The target is procollagen-proline 4-dioxygenase from Mesangiospermae.

Target sequence: MPYGETGDGSVQVIPFQLLSWKPRALYFPEFATAEQCQSIIKMAKSNLKPSTLALRKGETDESTKGTRTSSGTFISASEDKTGILDAIEQKIARATMLPKTHGEAFNILRYNIGQKYDSHYDAFNPAEYGPQKSQRIASFLLYLSDVEEGGETMFPFENGAKIGMGFDYRKCTGLKVKPRKGDGLLFYSVFPNGTIDQLSLHGSCPVIEGEKWVATKWIRDQVEEE

Starting minibinder: MEINLTVKLDDGTTFNGELKFRDSDEEMYMIFIFKETDGKYTLALQNPDGIHSIYTSEDLEEVIEEARKLAKKLGIKLHISIE

The predicted pose of the binder on its target:
Amino acid sequence: MPYGETGDGSVQVIPFQLLSWKPRALYFPEFATAEQCQSIIKMAKSNLKPSTLALRKGETDESTKGTRTSSGTFISASEDKTGILDAIEQKIARATMLPKTHGEAFNILRYNIGQKYDSHYDAFNPAEYGPQKSQRIASFLLYLSDVEEGGETMFPFENGAKIGMGFDYRKCTGLKVKPRKGDGLLFYSVFPNGTIDQLSLHGSCPVIEGEKWVATKWIRDQVEEE
Amino acid sequence: MEINLTVKLDDGTTFNGELKFRDSDEEMYMIFIFKETDGKYTLALQNPDGIHSIYTSEDLEEVIEEARKLAKKLGIKLHISIE
Repeated sequence: MPYGETGDGSVQVIPFQLLSWKPRALYFPEFATAEQCQSIIKMAKSNLKPSTLALRKGETDESTKGTRTSSGTFISASEDKTGILDAIEQKIARATMLPKTHGEAFNILRYNIGQKYDSHYDAFNPAEYGPQKSQRIASFLLYLSDVEEGGETMFPFENGAKIGMGFDYRKCTGLKVKPRKGDGLLFYSVFPNGTIDQLSLHGSCPVIEGEKWVATKWIRDQVEEE
Repeated sequence: MEINLTVKLDDGTTFNGELKFRDSDEEMYMIFIFKETDGKYTLALQNPDGIHSIYTSEDLEEVIEEARKLAKKLGIKLHISIE
């Protein structure tokens, strides 16, 4: 029986692991319950749309076809009458030490067999995307399902590997994080001075067997209006 | 707030950790001790400003002592186990 369930006297416990130092990535086993994960999937399931890609200068939807093949929907914590997304958002704020008001709405994503997201940065380089009012500084991924095979979150440049070797952004290589229902993954896209960490390049490997559901919380350096 | 750390000597990385806190703990921190690829140990601190490298030494006991000093300064109850 946990003490303090009725208020401020309760002790909360967040287990964590340092998964990678370069890039900065933390792993949170059992961050959410299976029931919470199932409820989030249920919220999102009927409203999925093909995921979109932020286009760099000179790109089109046609020239980038196949880069991101998931489907998803954005759900803010305020839209969720169950309170589950609000509880998770608060726990993320405690685990990241970043204000919950700096988070974008949850992007609830589904990857079927063969679906992927090629290697990319979550932070927006102004030279590629134009001026930005605020920047994504960290990303929190909550895995909502186990994936039987494939679907790993990958960091191809972990510890500086393969930088400058003609890297193919479509390859599933490097540090790979296997999705486990209820587990969280935090990684930082920028250094404290606001420059993009090149080692934070990441992607979602193709799902080989099963399906991958994940809730993504992008966290910015300023208040994000929902 | 409390931080429990388990530091693995043979693995160039930490380890299992736990944050323990109450709603009244307004300031949150995370402390890491890990072994870098060059064999040195590093103390790091996560706070709202980011993740900072605080102290590095070939001597794990020096890094542990610096972690305890840091925790005391910040009002953190720190427990360290070595495996």

All structures and binding effects here are predictions from modelled interfaces, not measurements.

What happens with the binder substitutions F15V and P48K? F15, on strand 2, rests against target F16, and loop residue P48 against target M97.

Result: Predicted binding is improved, and this candidate becomes the current lead. V15 forms a backbone hydrogen bond with target L18, while K48 only grazes target M97 and L98. Longer strand pairing may explain the gain, though neither substitution is tested alone.

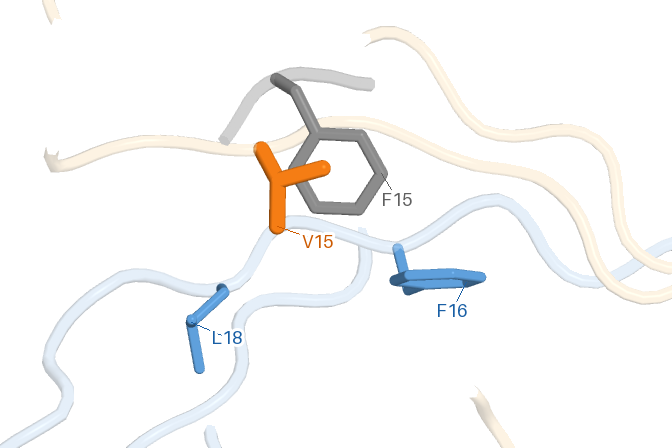
F15V beside target F16 and L18, with the old side chain gray, the new one orange and target residues blue. Throughout, dashed lines are the polar contacts of just the one model drawn; some don't hold up in repeat predictions, and the text doesn't count them.

How do G17K and M30V fare? G17 pairs its backbone with target F16, and M30, on strand 3, contacts target F16, L26 and M97.

Result: Predicted binding is much weaker, and the model cannot place the binder reliably. Lysine may crowd the paired strands, or valine may underfill the hydrophobic patch.

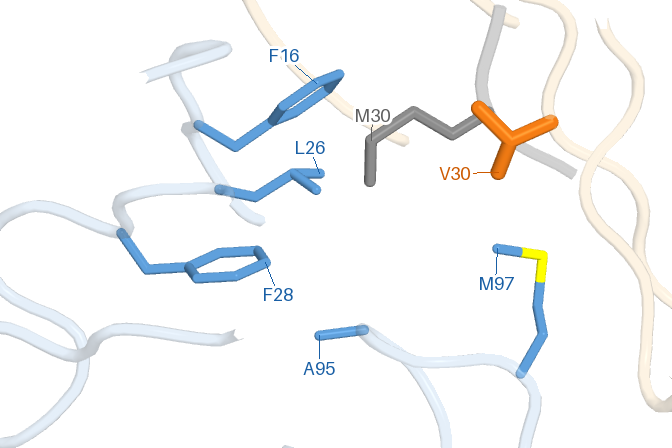
M30V with target F16, L26, F28 and M97.

What about N16L with S24G? N16 brushes target F16 and Q17, while loop residue S24 has no consistent partner.

Result: The candidate is less likely to bind, by the model. L16 rests against target Q17 and G24 makes no lasting contact, which does not explain the decline. Glycine may loosen the loop.

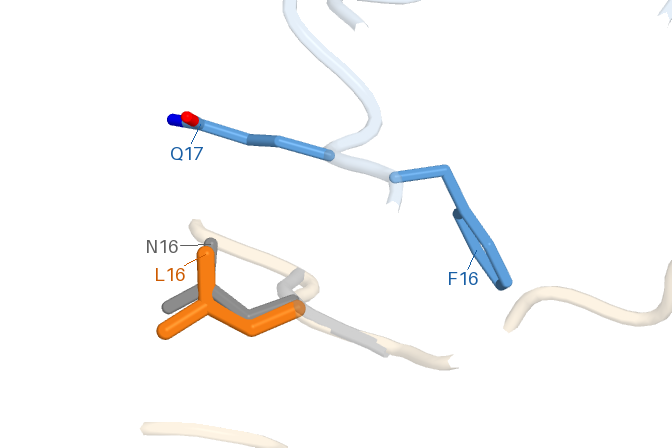
N16L beside target F16 and Q17.

What follows from R22W and D23N in the same loop? R22 touches target V11, D23 hydrogen-bonds to target Q12, and both backbones bond to target R94.

Result: Predicted binding is sharply reduced. The pose shifts, and although W22 still meets target V11, these hydrogen bonds disappear, as does the one from binder D25 to target R94. The loop's polar network probably helps position the binder.

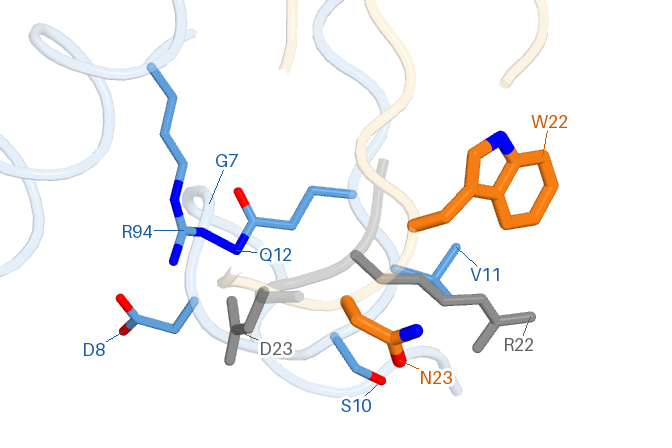
R22W and D23N near target V11, Q12 and R94.

How does the binder respond to L5D and F21M? L5, on strand 1, touches target F16. F21 pairs its backbone with target Q12 and lies against target Q12, I14 and R94.

Result: The model finds binding far less likely and gives no dependable arrangement. Placing a charge by a hydrophobic patch is probably costly, and losing the aromatic ring may add to that.

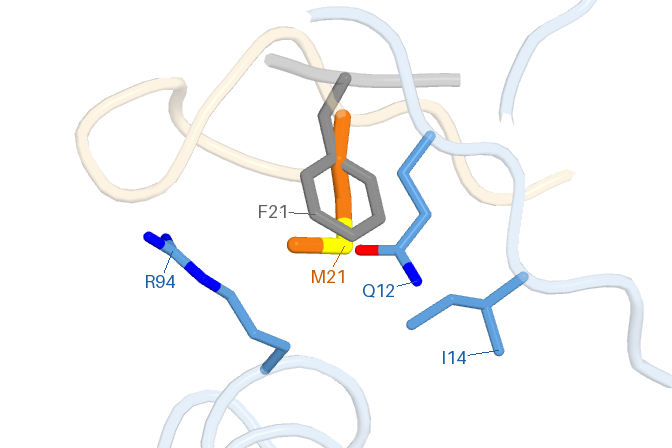
F21M with target Q12, I14 and R94.

What is the effect of G17Q and L19K? G17 and L19 pair through their backbones with target F16 and I14, respectively, and L19's side chain meets target F16.

Result: Predicted binding is much weaker, with no trustworthy placement. Lysine is likely a poor neighbour for the target's ring, and glutamine may need room that glycine does not.

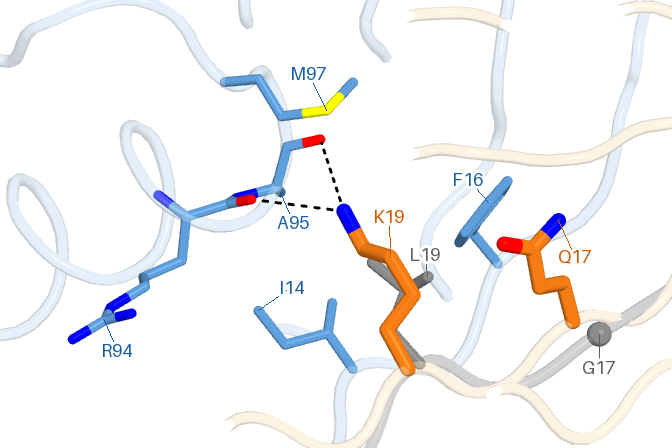
L19K and G17Q near target I14 and F16.

What do T14I and D49M do? These loop residues only skim target L18 and P192, respectively.

Result: Predicted binding is essentially unchanged, so the current lead stays. I14 settles against target Q17 and L19, while M49 still just grazes target P192. Extra hydrophobic contact at the rim seems to add little.

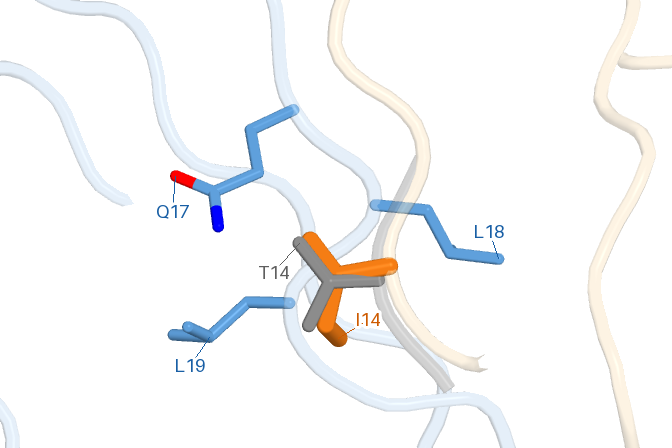
T14I beside target Q17, L18 and L19.

How about G17V with K20Y? G17 makes its backbone bond to target F16, and K20 lies against target V13.

Result: Predicted binding falls steeply, and the binder's position becomes uncertain. Lysine, glutamine and valine at position 17 have all accompanied large losses, suggesting little room for a side chain, although each came with another substitution.

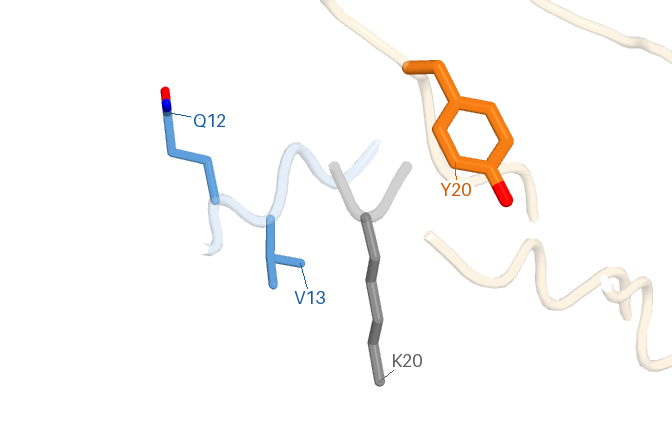
K20Y near target Q12 and V13, with the variant overlaid on the earlier design's pose.

What happens with F21W and R22W? F21 contacts target Q12, I14 and R94, while R22 touches target V11 and bonds through its backbone to target R94.

Result: This candidate is far less likely to bind, by the model. W21 keeps the old contacts and adds target V13, but W22 retains only target V11. Binder D23 loses its hydrogen bonds and binder L5 leaves target F16, so the bulky rings may disturb their surroundings.

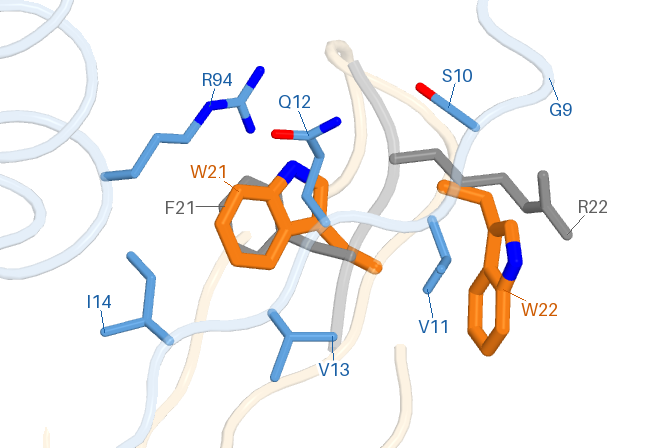
F21W and R22W with target V11, Q12, V13, I14 and R94.

What comes of N16T and Q46I? N16 lightly touches target F16 and Q17. Q46, on strand 4, contacts target M97 and hydrogen-bonds to target Y188.

Result: Predicted binding is stronger, making this candidate the current lead. T16 rests against target Q17, I46 gives up the hydrogen bond but meets target L26 and M97, and binder F32 moves from target L26 to W21. Isoleucine plausibly suits this hydrophobic patch, and threonine favors strands, but their contributions cannot be separated.

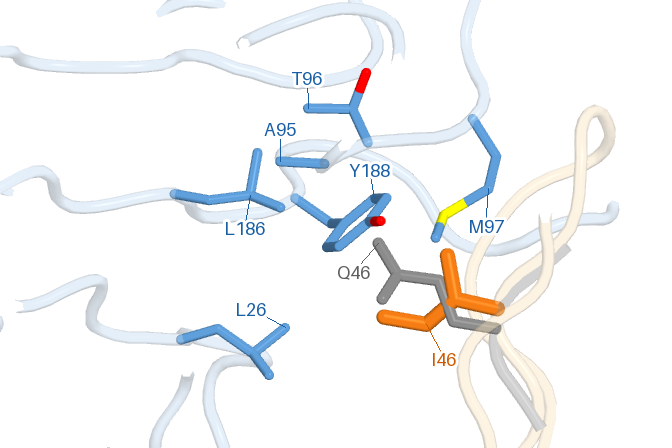
Q46I with target L26, M97 and Y188.

How do M30F and H52L fare? M30 reaches target F16, L26, F28 and M97, while H52, on strand 5, touches target P192.

Result: Predicted binding is greatly reduced. L52 still meets target P192, but F30 retains only target F16. Despite new contacts elsewhere, binder L5 and F32 both lose that same target ring. Methionine's flexible chain may fit here better than either rigid phenylalanine or short valine.

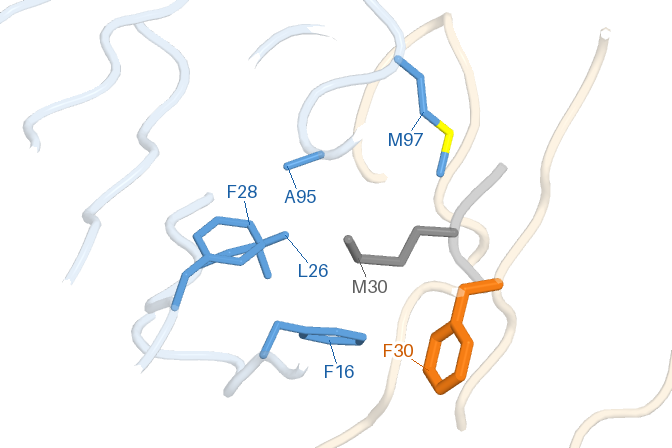
M30F among target F16, L26, F28 and M97.

What about F21Y with F34P? F21 sits against target Q12, I14 and R94, and F34, on strand 3, against target L18 and W21.

Result: The model rates binding much less likely and cannot settle on a complex. Proline removes an aromatic side chain and probably disrupts the strand, leaving tyrosine's own effect unclear.

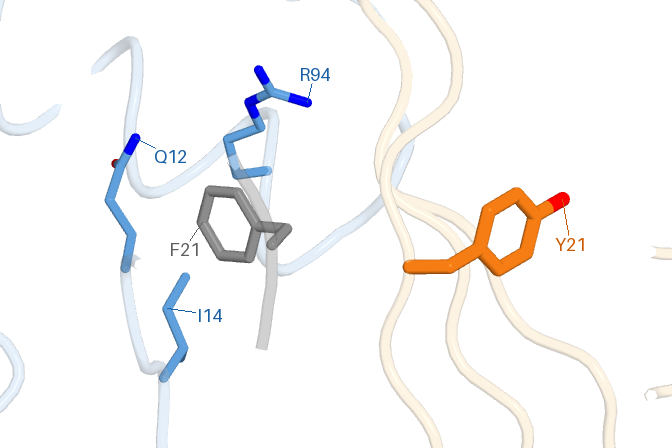
F21Y near target Q12, I14 and R94, with the variant overlaid on the earlier design's pose.

What follows from F21Q and M28Q? F21 contacts target Q12, I14 and R94, and loop residue M28 contacts target R94 and M97.

Result: Predicted binding is far weaker, with no reliable docking position. Polar amides are probably poor replacements for the hydrophobic groups flanking the target's arginine.

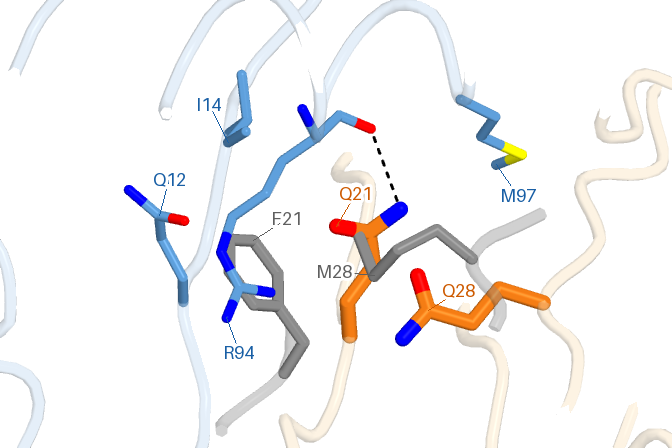
F21Q and M28Q with target Q12, I14, R94 and M97.

What is the effect of F21V and I46M? F21 lies against target Q12, I14 and R94, and I46 against target L26 and M97.

Result: Predicted binding is reduced. V21 keeps the backbone pairing, but its side chain reaches only target R94. M46 adds target T96 and Y188, while binder D23 trades its hydrogen bonds for a salt bridge to target R94. These gains may not repay the loss of the ring's contacts.

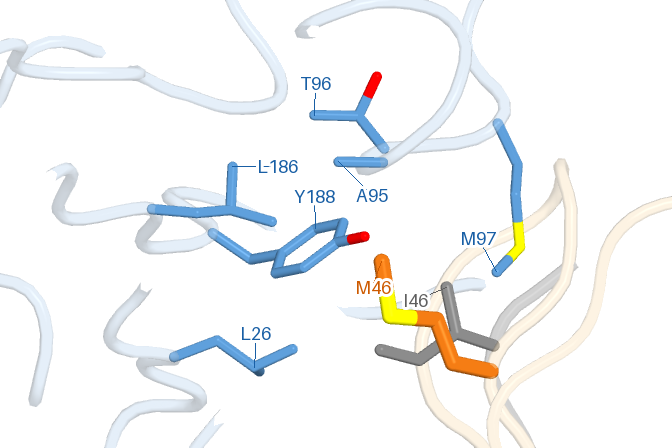
I46M with target L26, T96, M97 and Y188.

What do R22P and Y55K do? R22 touches target D8 and V11, while Y55, on strand 5, has no consistent target contact.

Result: Predicted binding drops sharply. P22 only brushes target R94, K55 finds no lasting partner, and binder D23 and D25 lose their backbone bonds to target R94. Like tryptophan, proline may distort the loop, though K55 could also affect the fold.

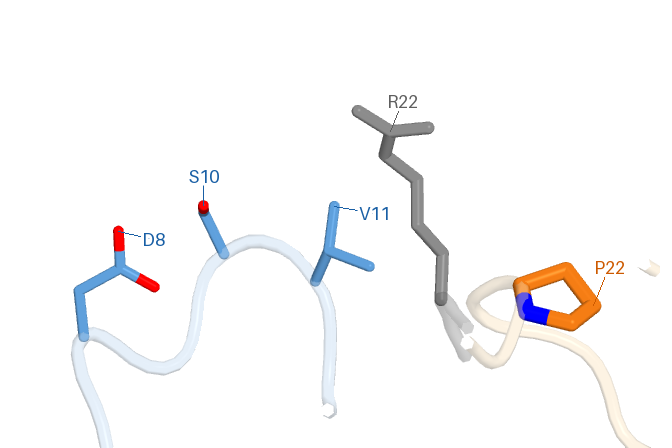
R22P near target D8, S10 and V11.

How does the binder respond to E26L and M28H? E26 grazes target R94, and M28 rests against target R94 and M97.

Result: The candidate is much less likely to bind, by the model, and its placement is uncertain. Histidine may fit less well than methionine, and leucine removes a negative charge near the target's arginine.

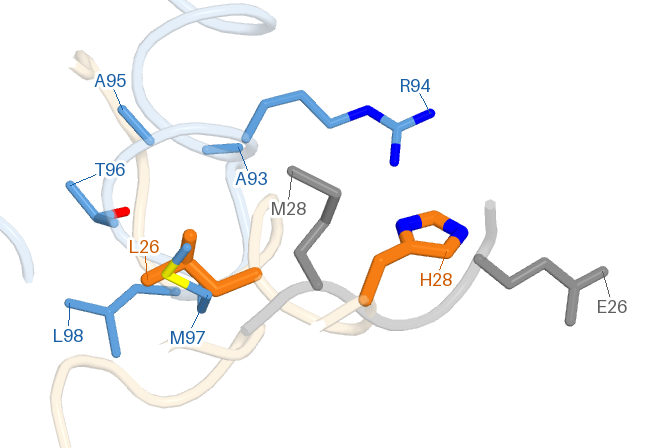
M28H and E26L near target R94 and M97, with the variant overlaid on the earlier design's pose.

What happens with L19I and M28A? L19 pairs with target I14 and touches target F16, while M28 contacts target R94 and M97.

Result: Predicted binding is much weaker. I19 preserves its contacts, but A28 no longer reaches target R94. Binder M30 also loses target F28, and binder F32 loses target F16. Alanine probably leaves a gap, although isoleucine's branching could unsettle its neighbours too.

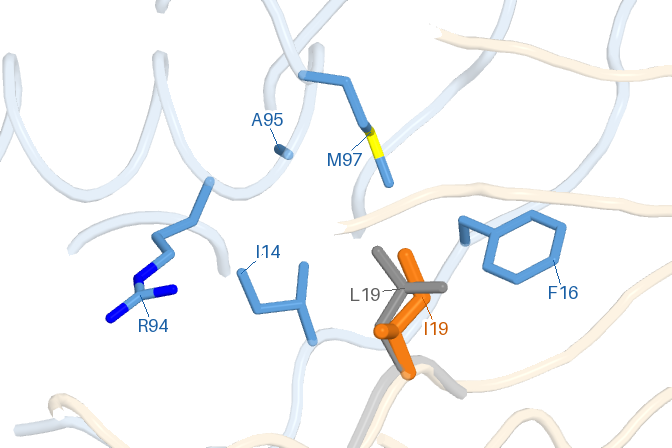
L19I with target I14, F16 and M97.

The best design overall carries F15V, P48K, N16T and Q46I. Its predicted binding is stronger than that of the starting minibinder, and its interface is modelled with confidence.

Final sequence: MEINLTVKLDDGTTVTGELKFRDSDEEMYMIFIFKETDGKYTLALINKDGIHSIYTSEDLEEVIEEARKLAKKLGIKLHISIE

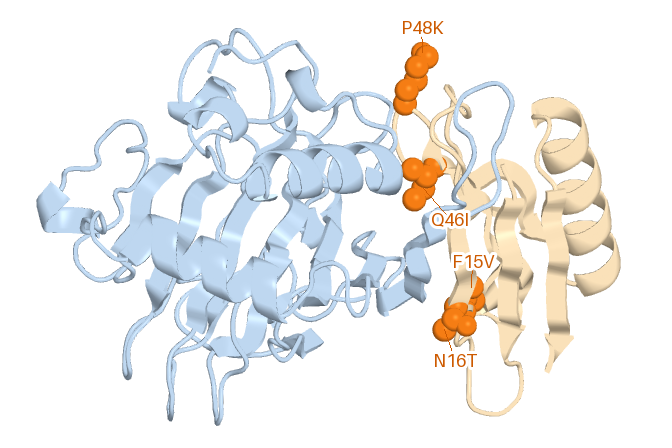
The whole final complex, with the target pale blue, the binder pale orange and side chains that differ from the start shown as orange spheres.

For this target, the predictions favor a binder strand whose V15, G17, L19 and F21 pair through the backbone with target L18, F16, I14 and Q12. They favor glycine at binder position 17, leucine at 19 and phenylalanine at 21, followed by a loop with R22 and D23 that keeps its hydrogen bonds to target Q12 and R94.

Alongside that strand, they favor hydrophobic side chains of matching shape: binder M28, M30 and I46 around target M97, L5 against target F16, and F32 and F34 against target L18 and W21. They weigh against charges beside target F16, polar or shortened side chains at binder position 28, proline within strand 3, and tryptophan or proline at binder position 22. Because substitutions always came in pairs, these single-position preferences remain inferences.